# Designing a minibinder against a tail completion protein

The target is a tail completion protein.

Target sequence: MISTSQIQAKFDLIAMQWGNNNNIALVWRNSADNDMNEQAVSQLVGFPQHIPAPSISMGFQQSDIAKRGIYQVMLRAPRLSGTRQIYDAADALVEAFNEAMFYDGNYVSIGDDDQQLYLTAPAEIGADYEDDAGLHVAVTMNYRINNVRG

Starting binder: SASMYVLPEEGREVMNEILRLVQDAHEHNPNLSDEDFREMVDILSEVESLEDARRAREEIERIIAQ

All structures and binding effects here are model predictions, and experiments might show something different.

## 1. M15S

Problem: Binder M15, in helix 1, only grazes target N20. What does M15S do?

Solution: Predicted affinity decreases sharply, and no reliable binding pose emerges. So faint a contact hardly explains this; methionine may support the binder's own fold.

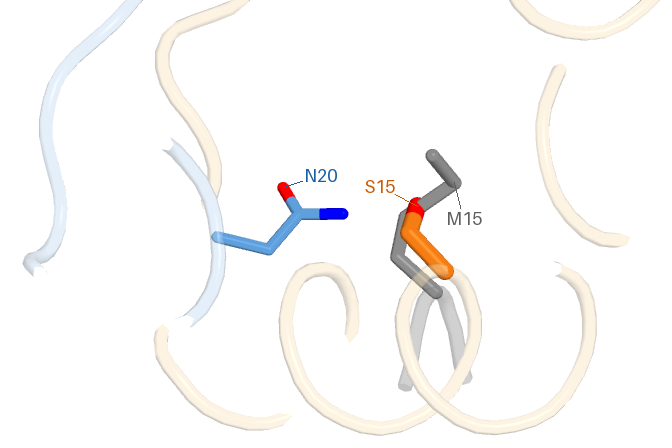
M15S beside target N20, with the old side chain gray, the new one orange and the target blue. Throughout, dashed lines are the polar contacts of just the one model drawn; some don't hold up in repeat predictions, and the text doesn't count them.

## 2. H26K

Problem: Binder H26, in helix 1, rests against target K10 and hydrogen-bonds to it. How does H26K fare?

Solution: The substitution is expected to hurt. It puts a positive charge near target K10, probably replacing attraction with repulsion.

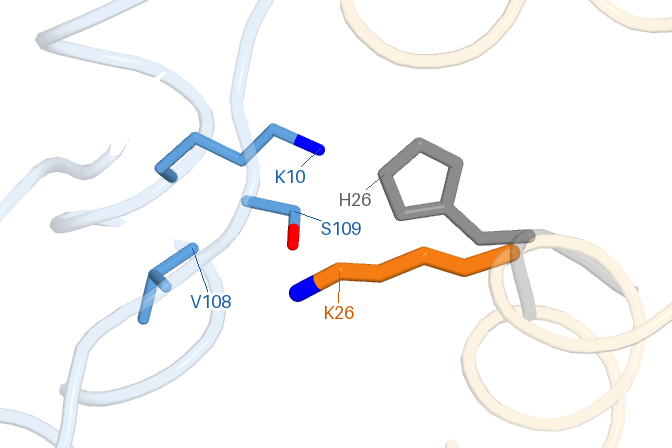
H26K with target K10, V108 and S109.

## 3. R38Q

Problem: Binder R38, in helix 2, leans on target A9. What follows from R38Q?

Solution: Predicted affinity is essentially unchanged, so the starting design stays. Glutamine touches target S5 and A9, apparently an adequate replacement.

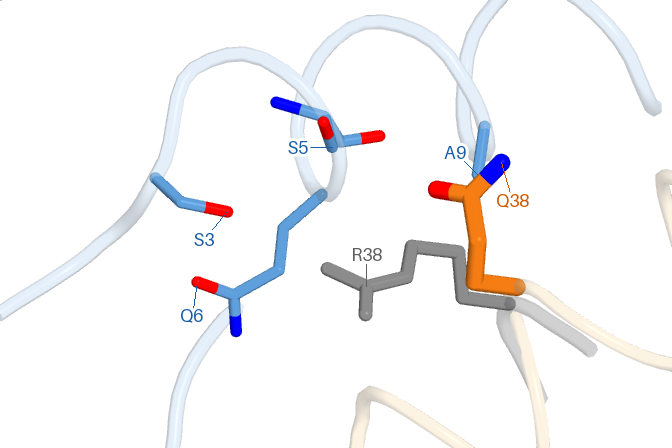
R38Q with target S5, Q6 and A9.

## 4. V41W

Problem: Binder V41, in helix 2, sits against target A9 and M16. What happens with V41W?

Solution: This is expected to hurt badly, and the binder cannot be placed with confidence. Tryptophan is probably too bulky for the space valine fills.

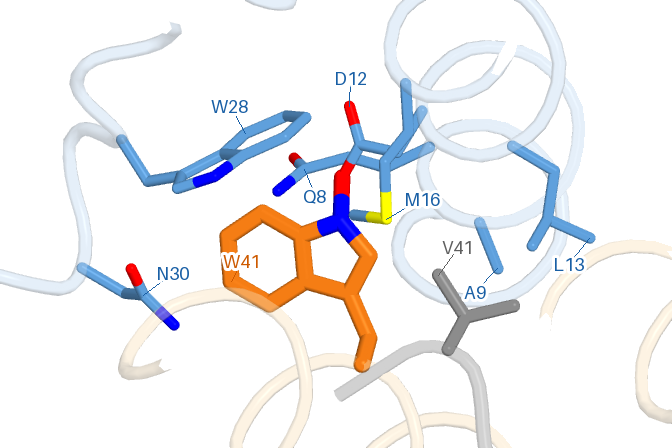
V41W with target A9, D12, L13 and M16.

## 5. L7Y, L19S, L44V

Problem: Binder loop residue L7 brushes target N23, L19 in helix 1 covers target M16 and Q17, and L44 in helix 2 meets target M16. What do L7Y, L19S and L44V do together?

Solution: Predicted affinity decreases greatly, with no dependable pose. Shortening two leucines may strip hydrophobic cover from target M16, though no substitution is tested alone.

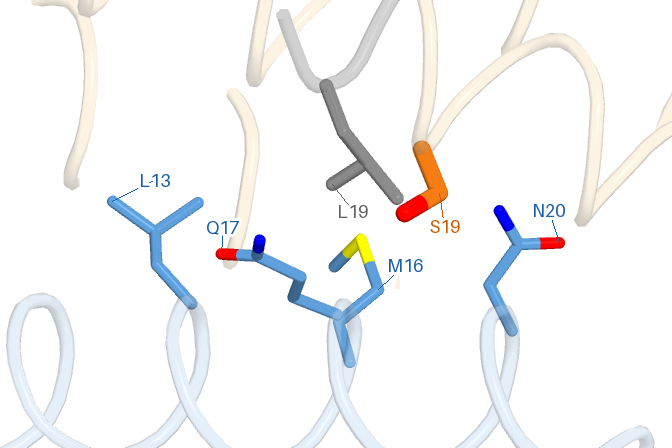
L19S with target L13, M16, Q17 and N20.

## 6. R12K

Problem: Binder R12, in helix 1, lies against target N20 and N23 and hydrogen-bonds to both, the N20 bond involving backbone. How does R12K compare?

Solution: Predicted affinity increases, making this the best design so far. Lysine keeps the charge and both hydrogen bonds but packs less, so the contacts do not explain the gain.

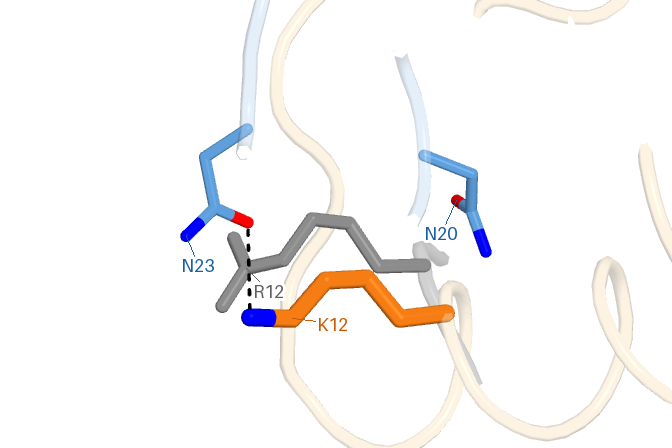
R12K with target N20 and N23.

## 7. K12Q, L19S, S45V

Problem: Binder K12 bonds to target N20 and N23, L19 touches target L13, M16 and Q17, and S45 in helix 2 meets target W28. What comes of K12Q, L19S and S45V?

Solution: The combination is expected to hurt severely, and its pose is uncertain. As in candidate 5, losing the hydrophobic L19 is a plausible but unproven cause.

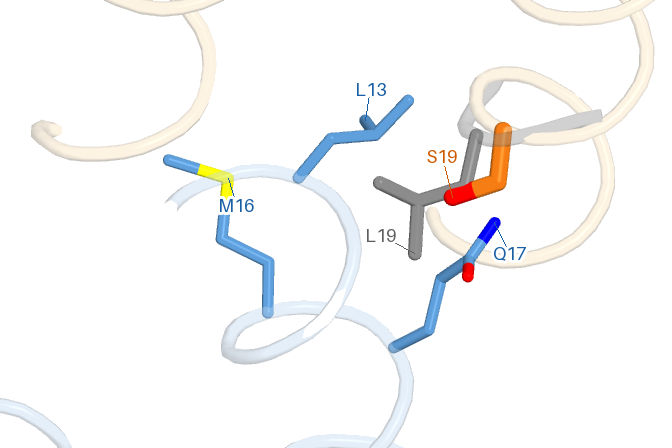
L19S, laid onto the earlier design's pose, with target L13, M16 and Q17.

## 8. R38Q

Problem: With K12 in the binder, R38 contacts target S5 and A9. What does R38Q do now?

Solution: Here predicted affinity decreases. Glutamine only skims target S5 and Q6, and losing the A9 contact may explain the difference from candidate 3.

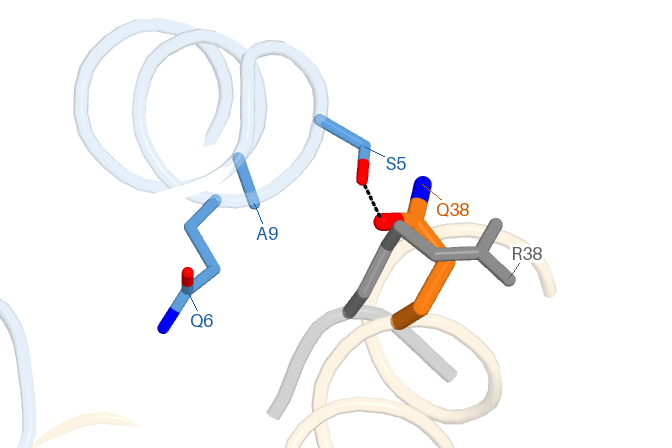
R38Q with target S5, Q6 and A9.

## 9. A2G

Problem: Binder A2, in the N-terminal strand, has only faint contact with target D33 and M36. What is the effect of A2G?

Solution: It is expected to help and is carried forward. G2 pairs its backbone with that of target W28 and makes a backbone hydrogen bond to target S31, while binder Q23 regains a bond to target Q17. Removing the methyl group may let the strand settle against the target's strand.

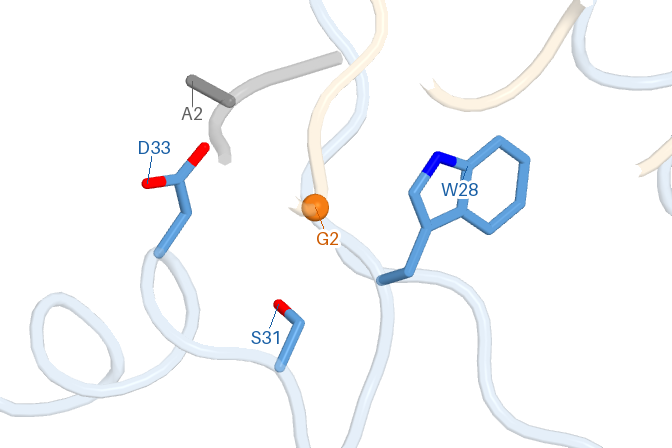
A2G, with the old binder laid onto the new pose, beside target W28, S31 and D33.

## 10. Y5Q

Problem: Binder loop residue Y5 lightly touches target A25 and D33. How does Y5Q fare?

Solution: Predicted affinity increases, and the substitution is kept. Q5 only grazes target A25, but binder S3 now rests on target V27. Removing the ring perhaps lets the neighboring strand sit better.

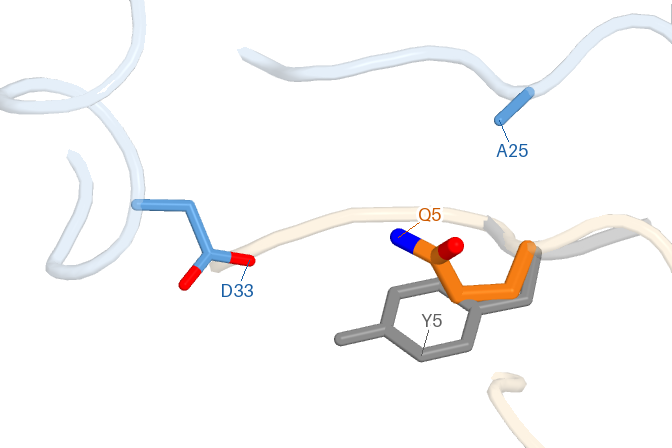
Y5Q with target A25 and D33.

## 11. M4I, F37Y, L44A

Problem: Binder strand residue M4 contacts target M16 and L26 and pairs with the L26 backbone. In helix 2, binder F37 covers target A9, K10 and L13, and L44 meets target M16. What do M4I, F37Y and L44A do?

Solution: Together they are expected to hurt. I4 lies instead on target V27, M36 and V45, and binder G2 loses its pairing with target W28. Y37 loses target L13, while A44 still reaches M16. A displaced strand is a likely contributor, but the three effects cannot be separated.

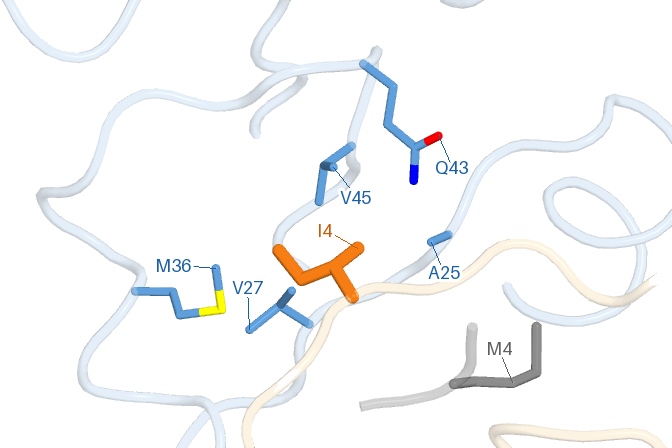
M4I, with the old binder laid onto the new pose, beside target V27, M36 and V45.

## 12. K12F, D34L, V41K

Problem: Binder K12 engages target N20, N21 and N23, D34 in helix 2 touches target Q6 with a backbone hydrogen bond, and V41 meets target A9 and M16. What follows from K12F, D34L and V41K?

Solution: Predicted affinity decreases steeply, and no trustworthy pose remains. Burying a charge at position 41 or losing the polar side chain at 12 could each contribute.

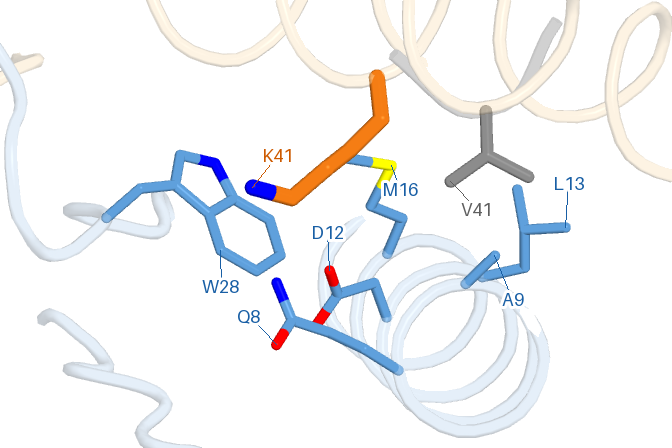
V41K with target A9, D12, L13 and M16.

## 13. S3T, Q5K, H26D

Problem: Binder strand residue S3 touches target V27 and hydrogen-bonds to target D33, Q5 brushes target A25, and H26 bonds to target K10. What happens with S3T, Q5K and H26D?

Solution: The set is expected to help and becomes the best design so far. D26 forms a salt bridge with target K10, T3 keeps target V27 but loses D33, and K5 remains marginal. Binder M4 gains target W28 and R38 gains target S5, although binder D34 nears the like-charged target D112 and S45 loses its backbone bond to W28. The salt bridge fits the opposite result for H26K, but its share is not isolated.

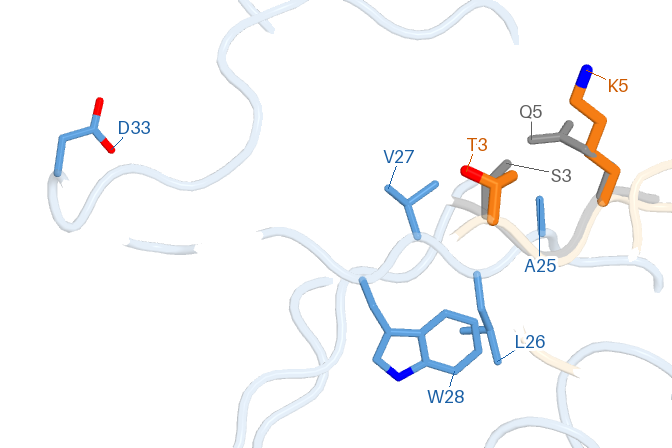
S3T and Q5K with target A25, V27 and D33.

## 14. V41I

Problem: Binder V41 still contacts target A9 and M16. How does V41I compare?

Solution: Predicted affinity holds about level, so valine stays. Isoleucine also reaches target D12 and L13, suggesting room for one more carbon but little benefit from it.

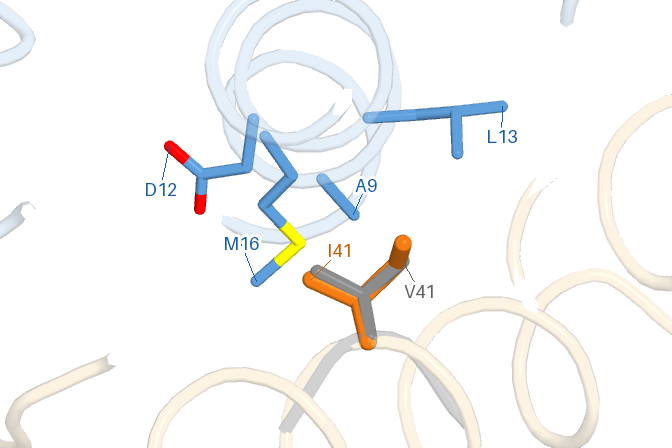
V41I with target A9, D12, L13 and M16.

## 15. R38I

Problem: Binder R38 lies along target S5 and A9. What does R38I do?

Solution: Little change in affinity is predicted, and arginine stays. Isoleucine touches target S5 and Q6, and binder D34 gains a hydrogen bond to Q6. The positive charge seems dispensable here.

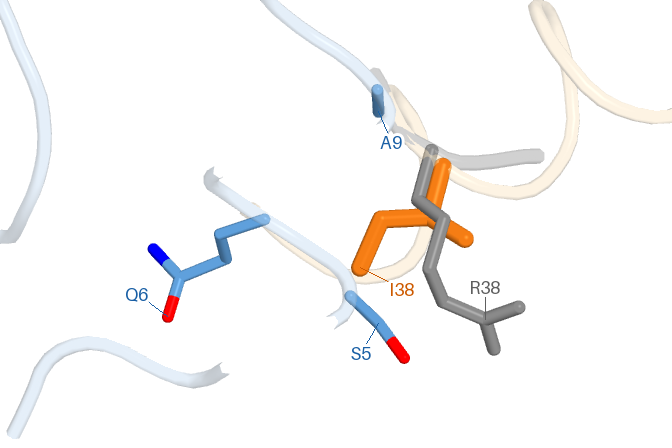
R38I with target S5, Q6 and A9.

## 16. K5Y, D26N, F37Y

Problem: Binder K5 skims target A25, D26 salt-bridges to target K10, and F37 covers target A9, K10 and L13. What comes of K5Y, D26N and F37Y?

Solution: Predicted affinity decreases sharply. Y5 finds no lasting contact, N26 offers target K10 only a hydrogen bond, and Y37 keeps the same partners. Binder M4 loses target W28 and L19 loses target N20, though S45 regains its backbone bond to W28. The lost charge pair, a hydroxyl near a hydrophobic patch and the restored ring at position 5 may all matter.

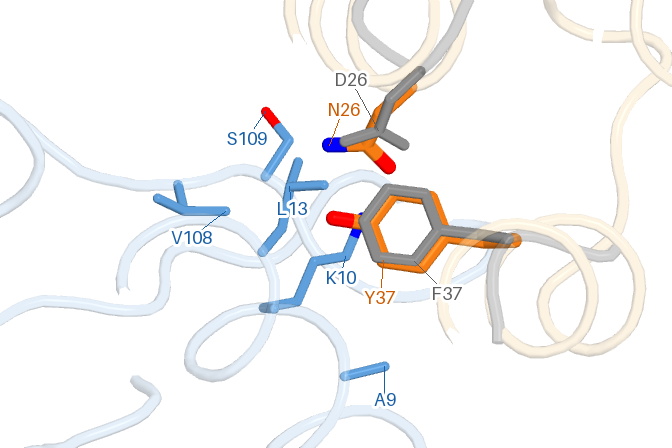
F37Y and D26N with target A9, K10 and L13.

## 17. R38Q

Problem: In the best design so far, binder R38 touches target S5 and A9. How does R38Q fare in this setting?

Solution: It is expected to make little difference and is not adopted. Glutamine keeps both contacts, which probably explains the resemblance to candidate 3.

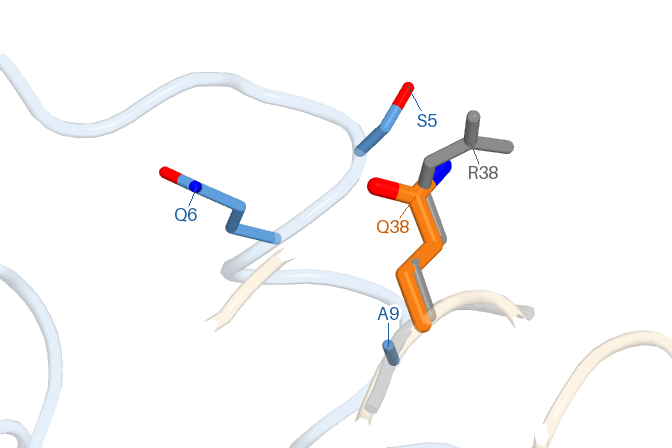
R38Q with target S5, Q6 and A9.

## 18. S1Y, V6L, Q23H

Problem: The binder's terminal S1 touches target R29, loop residue V6 lies on target N23, I24 and A25, and Q23 in helix 1 hydrogen-bonds to target Q17. What do S1Y, V6L and Q23H do?

Solution: They are expected to hurt greatly. Y1 moves to target W28, L6 keeps its partners, and H23 trades the hydrogen bond for contact with target L13. Despite new contacts along helix 2, binder M4 loses target W28 and L19 loses target M16 and N20. The bulkier side chains may jointly shift the fit.

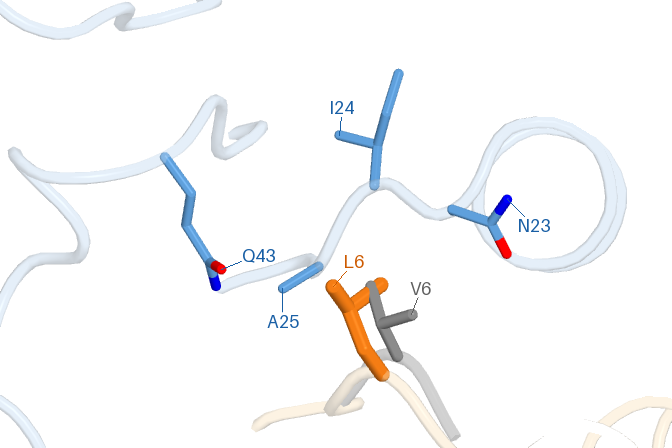
V6L with target N23, I24 and A25.

## What this target wants

The best design overall is candidate 13, with predicted affinity far above that of the start. It carries A2G, S3T, Y5K, R12K and H26D.

Final binder: SGTMKVLPEEGKEVMNEILRLVQDADEHNPNLSDEDFREMVDILSEVESLEDARRAREEIERIIAQ

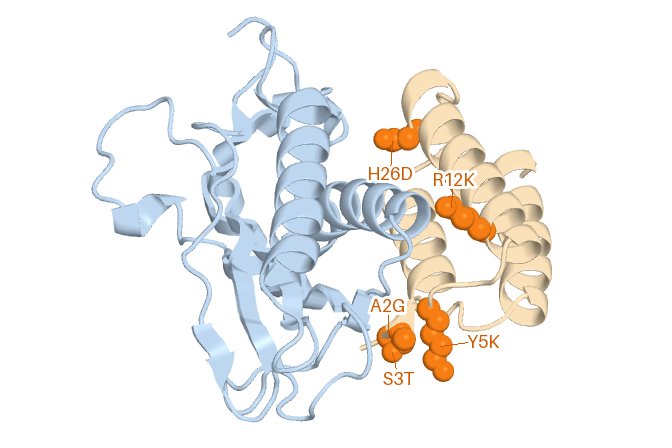
The final complex, with the target pale blue, the binder pale orange and side chains that differ from the start as orange spheres.

The predictions favor a binder strand paired with target L26 to W28, with glycine at position 2 and methionine at 4 reaching target M16 and W28. Nearby, they prefer glutamine to tyrosine at position 5, and the best design has lysine there.

They also favor hydrophobic cover for target A9, L13 and M16, supplied by binder L19, V22, F37, V41 and L44. Only position 41 is tested alone, and it suits valine or isoleucine. Around this patch, the favored design places lysine at 12 by target N20 and N23, glutamine at 23 by target Q17, and aspartate at 26 opposite target K10. Position 38 is fairly tolerant, though no replacement is predicted to help.

The predictions disfavor lysine at binder position 26, tryptophan at 41 and serine at 15. On the weaker evidence of combined substitutions, they also disfavor serine at 19, tyrosine at 37 and lysine at 41.